Mutations in a designed minibinder and their predicted effects

The target is a beta-lactamase hydrolase-like, phosphatase-like domain-containing protein from unclassified Betaproteobacteria.

Target sequence: MQQLLFTGLFMNHTPHWITDEIAISGQISVENLHDIKKMGFKSIICNRPDFESDKKQPTKISIENEAKNLGISFEFLPVSSNYQSEEEASKMATHLDKLPKPILAYCRTGGRCSSLIGLSVQLGFYKF

Starting binder sequence: SLEEYRDLLQEYRDAMANRQKFIEGFGQQNSEQARFMVRLFQRIYAETKRAYQEALREYQAAAQ

A model of the two together, with the target as the first chain:
Amino acid sequence: MQQLLFTGLFMNHTPHWITDEIAISGQISVENLHDIKKMGFKSIICNRPDFESDKKQPTKISIENEAKNLGISFEFLPVSSNYQSEEEASKMATHLDKLPKPILAYCRTGGRCSSLIGLSVQLGFYKF
Amino acid sequence: SLEEYRDLLQEYRDAMANRQKFIEGFGQQNSEQARFMVRLFQRIYAETKRAYQEALREYQAAAQ
Repeated sequence: MQQLLFTGLFMNHTPHWITDEIAISGQISVENLHDIKKMGFKSIICNRPDFESDKKQPTKISIENEAKNLGISFEFLPVSSNYQSEEEASKMATHLDKLPKPILAYCRTGGRCSSLIGLSVQLGFYKF
Repeated sequence: SLEEYRDLLQEYRDAMANRQKFIEGFGQQNSEQARFMVRLFQRIYAETKRAYQEALREYQAAAQ
């Protein structure tokens, strides 16, 4: 069941659970938000700036509006793909600590999300 | 588009390198949290590699 759901939801849209309370994924769509709600997510963090190179990238405002309609908290913390700062890691740690759980963090591939989490733990801003 | 695939492939390569960096960094520490982080990033690295390989196949098919 979980394996079929994982493969059937596309690799970039299938959440990868870090803990029972935090998952990461690649880019999500407005259409995915109903499933995200059904999976029990209470909050979303977007780590992807608008208007990157792929033409089908939804704007963060379109995702945020649908999250709001479904009662899902939304935070926008965009970072570049190749560099994350101490300040960004500190803000990520604050969101992970304070947002209603479970939390889904997303970017293009999930890579920036995991980098922010890794850096936040490395710097002592967050602990599991 | 082919350019979108190239950008995606590069992002996957960068993500794999970054995840390997965290594996090495936490692997030098001697705590339960560090061991948890190593296992986590090892799992995520494997998942990223599979996604990269699939994206590469799609790029190669599109470039024919």

Every structure and effect described here is a prediction, and none rests on a binding measurement.

Round 1. Ala15, in the first helix of the binder, is mutated to Arg; the alanine only grazes target Gly111. The predicted effect is strongly negative, and the starting design remains the template. Arg15 lies against Gly111 and hydrogen-bonds to target Ser115 and the backbone of Ser81, while binder Glu11 gains a hydrogen bond to target Thr109. These added contacts do not account for the loss. A long, positive side chain may be too bulky here, or poorly placed so near target Arg112.

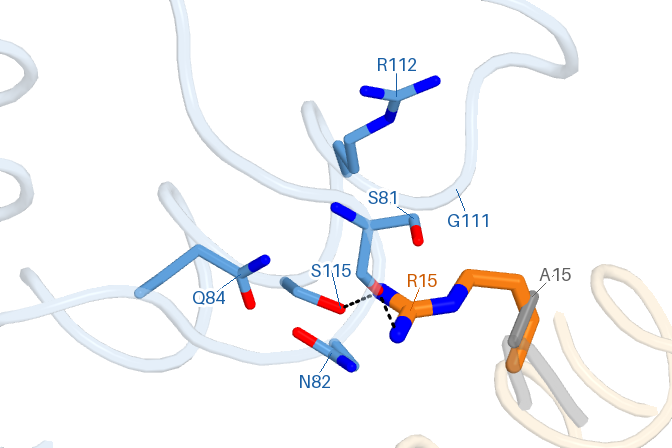
Ala15 to Arg, with the old side chain in gray, the new one in orange, and target residues, including Ser81, Gly111, Arg112 and Ser115, in blue. Dashes in these pictures mark polar contacts in a single prediction; a bond that most other predictions lack is treated as absent in the text.

Round 2. Ile44, in the second binder helix, makes marginal contact with target Ile24 and Ser114 and is changed to Phe. The mutation is predicted to stabilize the complex and enters the template. Phe44 rests against Ile18 and Ile24, on the target's strands, and against Ser114, on a target helix. The larger ring probably fills a mostly nonpolar space that isoleucine leaves partly empty.

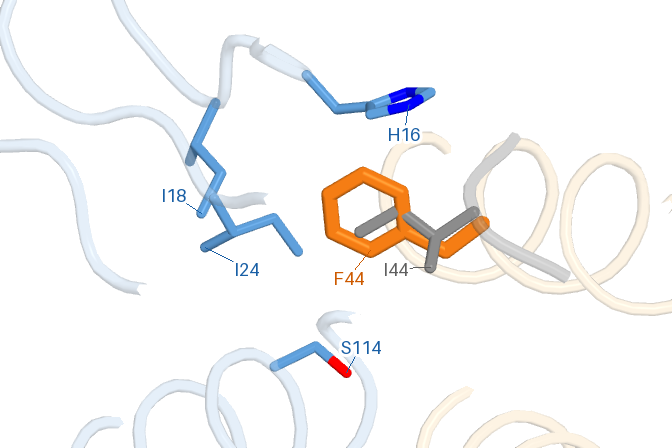
Ile44 to Phe, shown with target His16, Ile18, Ile24 and Ser114.

Round 3. Binder Glu54, which lies in the second helix against target Leu4, becomes Ala. The predicted effect is neutral, so the template keeps Glu54. The alanine has no persistent contact with the target, which suggests that the glutamate's contact near the target's N-terminus contributes little.

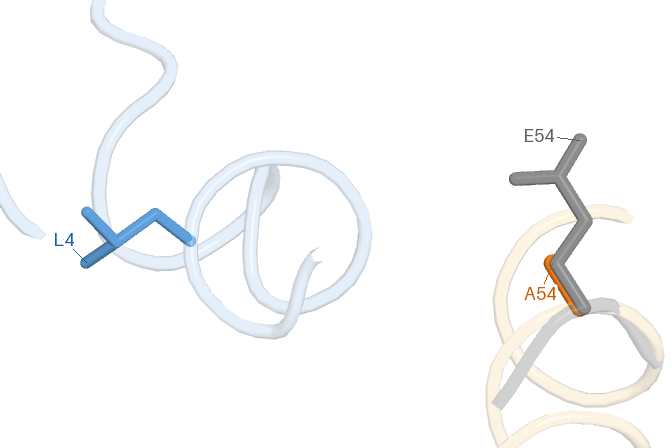
Glu54 to Ala, shown with target Leu4.

Round 4. The mutation is Asn30 to Asp, in the loop joining the binder helices, where the asparagine has no lasting target contact. Predicted stability is essentially unchanged, and the mutation is not kept. Asp30 also stays clear of the target, so its charge presumably has little to act on. Binder Glu11 loses its packing against target Thr109 without evident cost.

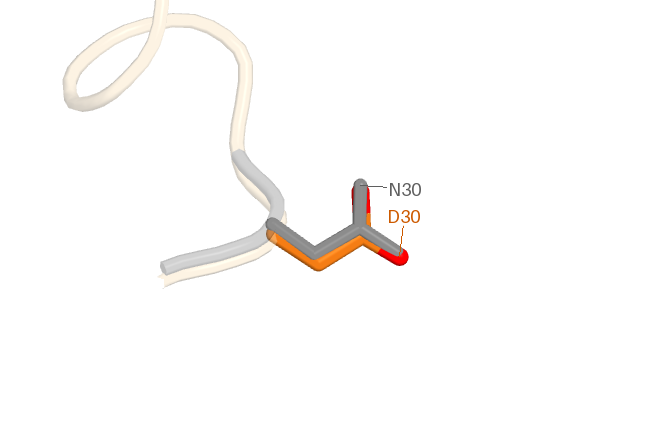
Asn30 to Asp, with no target residue near enough to be drawn.

Round 5. Arg19, in the first binder helix, hydrogen-bonds to target Ser114 and is replaced by Tyr. The predicted effect is positive, and the template now carries both Tyr19 and Phe44. The tyrosine retains a hydrogen bond to Ser114 and also lies against that residue. Elsewhere, binder Asp14 and Asn18 settle against target Asn82 and Ser115, respectively. The benefit need not come from these contacts: an uncharged side chain may simply suit this stretch of the target, which bears Arg112, better than another arginine.

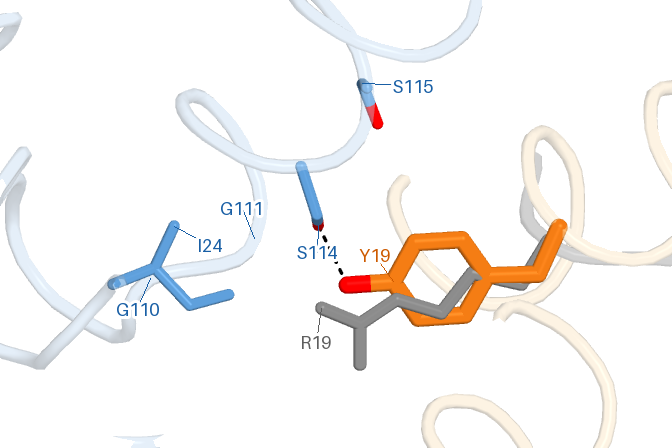
Arg19 to Tyr, shown with target Ile24, Gly110, Gly111, Ser114 and Ser115.

Round 6. Glu47 to Lys reverses the charge of a residue in the second binder helix that hydrogen-bonds to target His16. The complex is predicted to be about as stable as before, and the template retains Glu47. Lys47 also hydrogen-bonds to His16 and leans on target Phe10. The sign of the charge appears to matter little here.

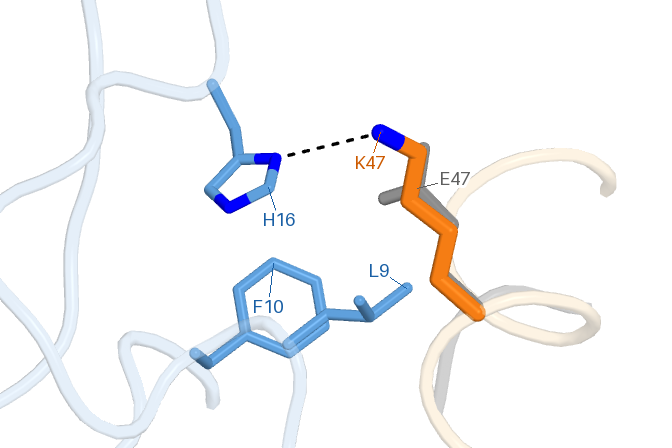
Glu47 to Lys, shown with target Leu9, Phe10 and His16.

Round 7. Phe41, in the second binder helix, sits against target Ser114 and Gly118 and is mutated to Tyr. No appreciable effect is predicted, and Phe41 stays. The tyrosine preserves the ring contacts and adds hydrogen bonds to the backbone of both residues. Those bonds may only repay the cost of removing the hydroxyl group from water.

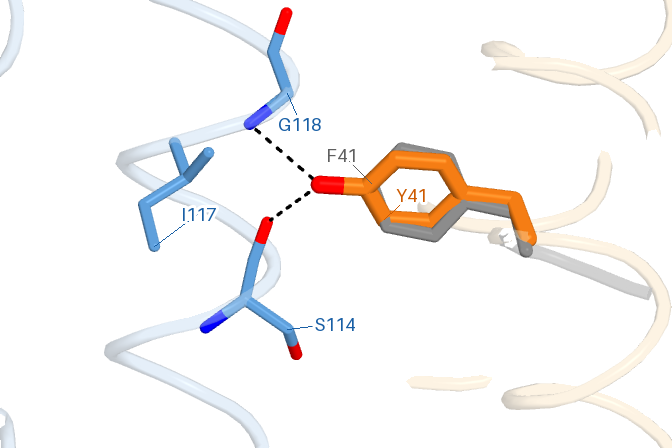
Phe41 to Tyr, shown with target Ser114, Ile117 and Gly118.

Round 8. Phe22, in the first binder helix, becomes Trp. The phenylalanine lies along a target helix, touching Ser115, Gly118, Leu119 and Gln122. This mutation is predicted to destabilize the complex greatly and is discarded. Trp22 touches the same residues, while binder Asp14 and Asn18 lose their packing against target Asn82 and Ser115. The contacts alone do not explain so large an effect. Plausibly, the shallow hollow at Gly118 fits a phenyl ring closely, and the larger indole disturbs the seating of the binder helix.

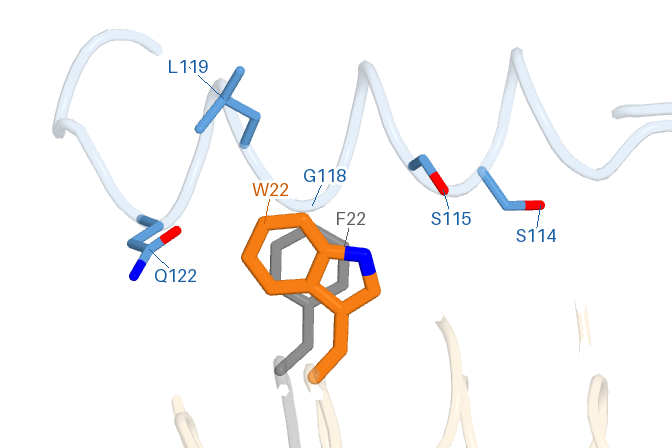
Phe22 to Trp, shown with target Ser114, Ser115, Gly118, Leu119 and Gln122.

Round 9. Binder Glu54, which in the current template contacts target Phe6, is changed to Tyr. The predicted effect is negligible, leaving the template as it is. Tyr54 also meets Phe6, but pairing the rings brings no evident gain. Together with the alanine result, this suggests a peripheral position with little preference for size or charge.

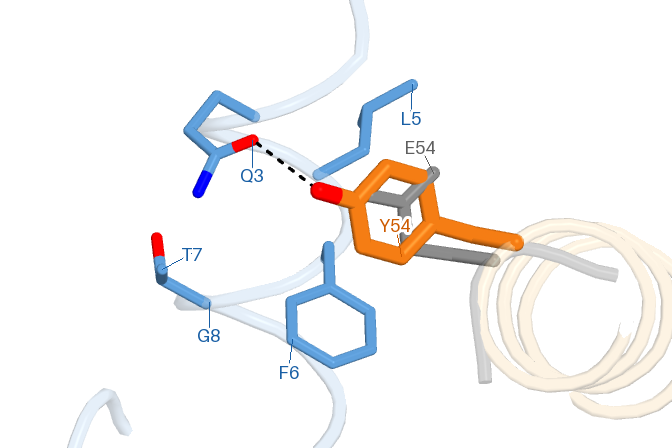
Glu54 to Tyr, shown with target Gln3, Leu5, Phe6, Thr7 and Gly8.

Round 10. Leu40, in the second binder helix, rests on target Ile18 and is replaced by Phe. The predicted effect is negative, and the template keeps the leucine. Phe40 touches Ile18 and reaches target Ser114, but binder Phe44 gives up Ile18 and contacts target His16 instead. Binder Asn18 also loses its packing against target Ser115. The two rings, one helical turn apart, probably compete for the same space, so that Phe44 is displaced from its favored position.

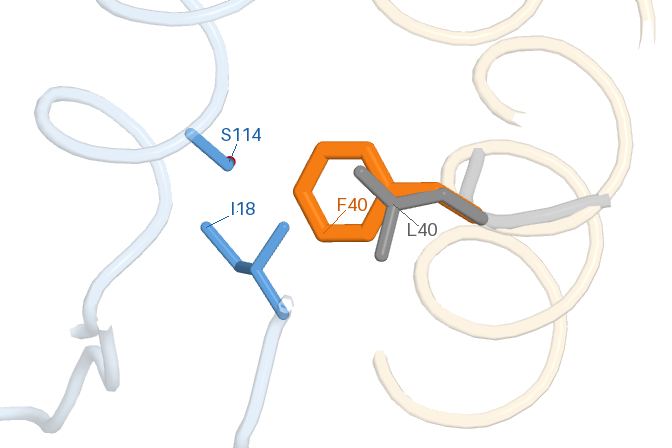
Leu40 to Phe, shown with target Ile18 and Ser114.

Round 11. Binder Glu47, the hydrogen-bond partner of target His16, is mutated to Gln. Predicted stability stays about level, and the mutation is not adopted. Gln47 only brushes target Phe6, Leu9 and His16. Since both the charge and the hydrogen bond disappear without a clear penalty, neither seems important.

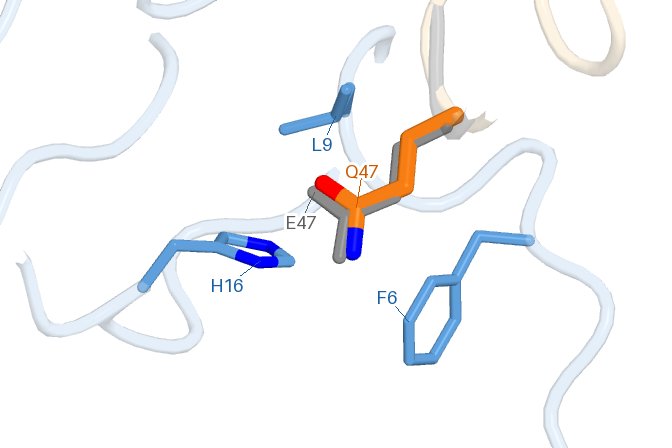
Glu47 to Gln, shown with target Phe6, Leu9 and His16.

Round 12. Glu4 to Asp shortens a side chain near the start of the first binder helix. The glutamate touches target Asp54, hydrogen-bonds to the backbone of target Lys55, and uses its own backbone to bond to target Arg108. The predicted effect is neutral, and Glu4 is retained. Of these contacts, Asp4 keeps only the bond to Arg108, while binder Glu47 picks up a contact with target Leu9. The lost interactions involve a target loop and are probably exposed to water, which would limit their value.

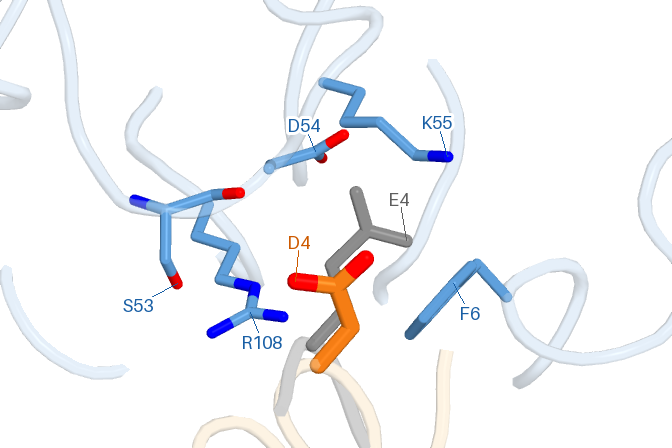
Glu4 to Asp, shown with target Phe6, Ser53, Asp54, Lys55 and Arg108.

Round 13. Leu8, in the first binder helix, lightly touches target Arg108 and Thr109 and is exchanged for Ile. The mutation is predicted neither to stabilize nor to destabilize the complex appreciably, so the template is unchanged. Ile8 contacts target Met11, and binder Ala55 and Glu58 meet target Phe6. Binder Glu4 loses its backbone bond to Arg108 and sits close to the like charge of target Asp54. These gains and losses may cancel, or each may be minor.

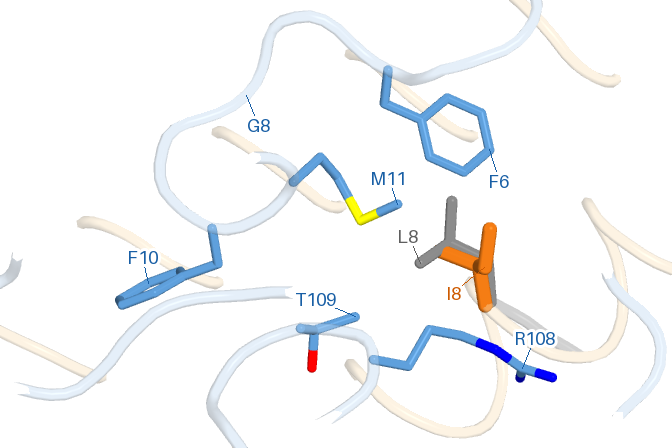
Leu8 to Ile, shown with target Phe6, Gly8, Phe10, Met11, Arg108 and Thr109.

Round 14. Binder Tyr19, which lies against target Ser114 and hydrogen-bonds to it, becomes Gln. Little difference is predicted, and Tyr19 stays in the template. Gln19 makes only slight contact with Ser114, and binder Asn18 no longer presses against target Ser115. The ring and its hydrogen bond thus seem dispensable, consistent with the idea that losing the arginine is what helps in round 5.

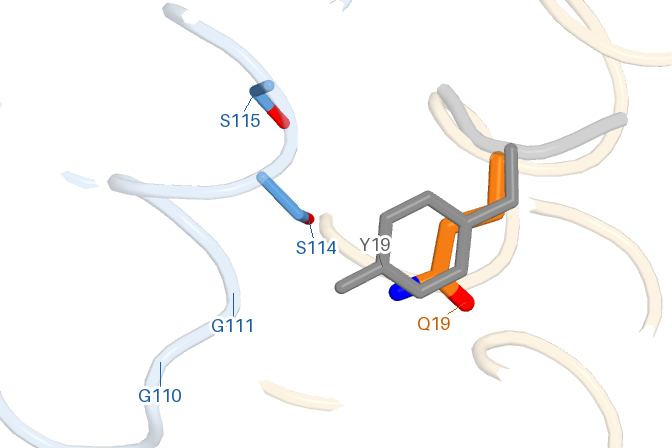
Tyr19 to Gln, shown with target Gly110, Gly111, Ser114 and Ser115.

Round 15. Glu47 to Ala trims away the binder side chain that hydrogen-bonds to target His16. The predicted effect is negligible, and the glutamate remains. Ala47 forms no stable contact with the target. With Glu, Lys, Gln and Ala all faring alike, this position appears to add little to the interface.

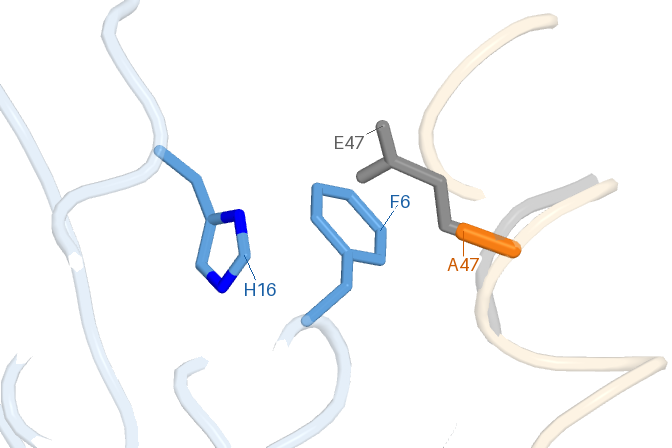
Glu47 to Ala, shown with target Phe6 and His16.

Round 16. Binder Tyr19, with its ring contact and hydrogen bond to target Ser114, is mutated to Leu. The complex is predicted to be about equally stable, and the template keeps Tyr19. Leu19 scarcely reaches Ser114, and binder Phe44 gains a contact with target His16. Binder Asp14 and Asn18 lose their packing against target Asn82 and Ser115, so those losses are unlikely to explain round 8 by themselves. Tyr, Gln and Leu differ in shape and polarity but are all uncharged, which may be what this position needs.

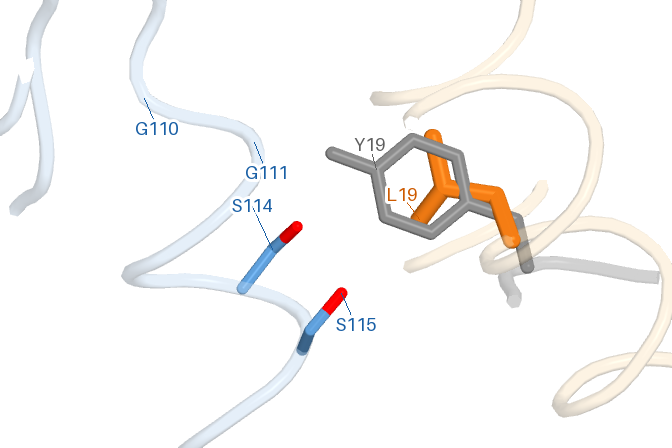
Tyr19 to Leu, shown with target Gly110, Gly111, Ser114 and Ser115.

The best design overall is the template from round 5, carrying Ile44 to Phe and Arg19 to Tyr. Its predicted complex is much more favorable than that of the starting design, and its interface is modelled with confidence.

Final binder sequence: SLEEYRDLLQEYRDAMANYQKFIEGFGQQNSEQARFMVRLFQRFYAETKRAYQEALREYQAAAQ

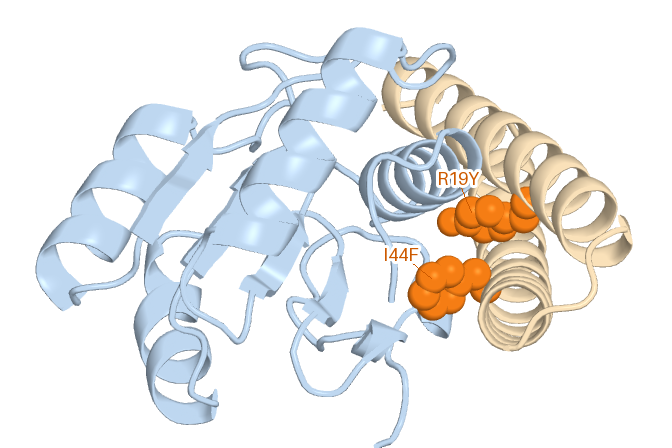
The whole final complex, with the target in pale blue, the binder in pale orange, and the changed side chains, Tyr19 and Phe44, as orange spheres.

The predictions favor a binder that lays closely fitted, largely nonpolar side chains over the target helix from Ser114 to Gln122 and the neighboring strand residues Ile18 and Ile24. On the binder, this means Phe at position 44, Leu at 40, Phe at 22, and Phe or Tyr at 41. Position 19 appears to prefer an uncharged residue, with Tyr, Gln and Leu serving about equally, and position 15 does far better with Ala than with Arg. In the model, binder Phe26, Gln33, Phe36 and Met37 extend the interface over target Val121, Gln122, Lys127 and Phe128, and binder Glu11 forms a salt bridge with target Arg112, although none of these binder positions is tested by mutation.

Binder positions 4, 8, 30, 47 and 54 tolerate the substitutions tried but gain nothing clear from them. The predictions argue against arginine at positions 15 and 19, near the target's own Arg112, and against enlarging Phe22 to Trp or Leu40 to Phe. Added bulk is favored where it appears to fill unused space, as at position 44, whereas extra hydrogen bonds alone are no assurance of better predicted binding.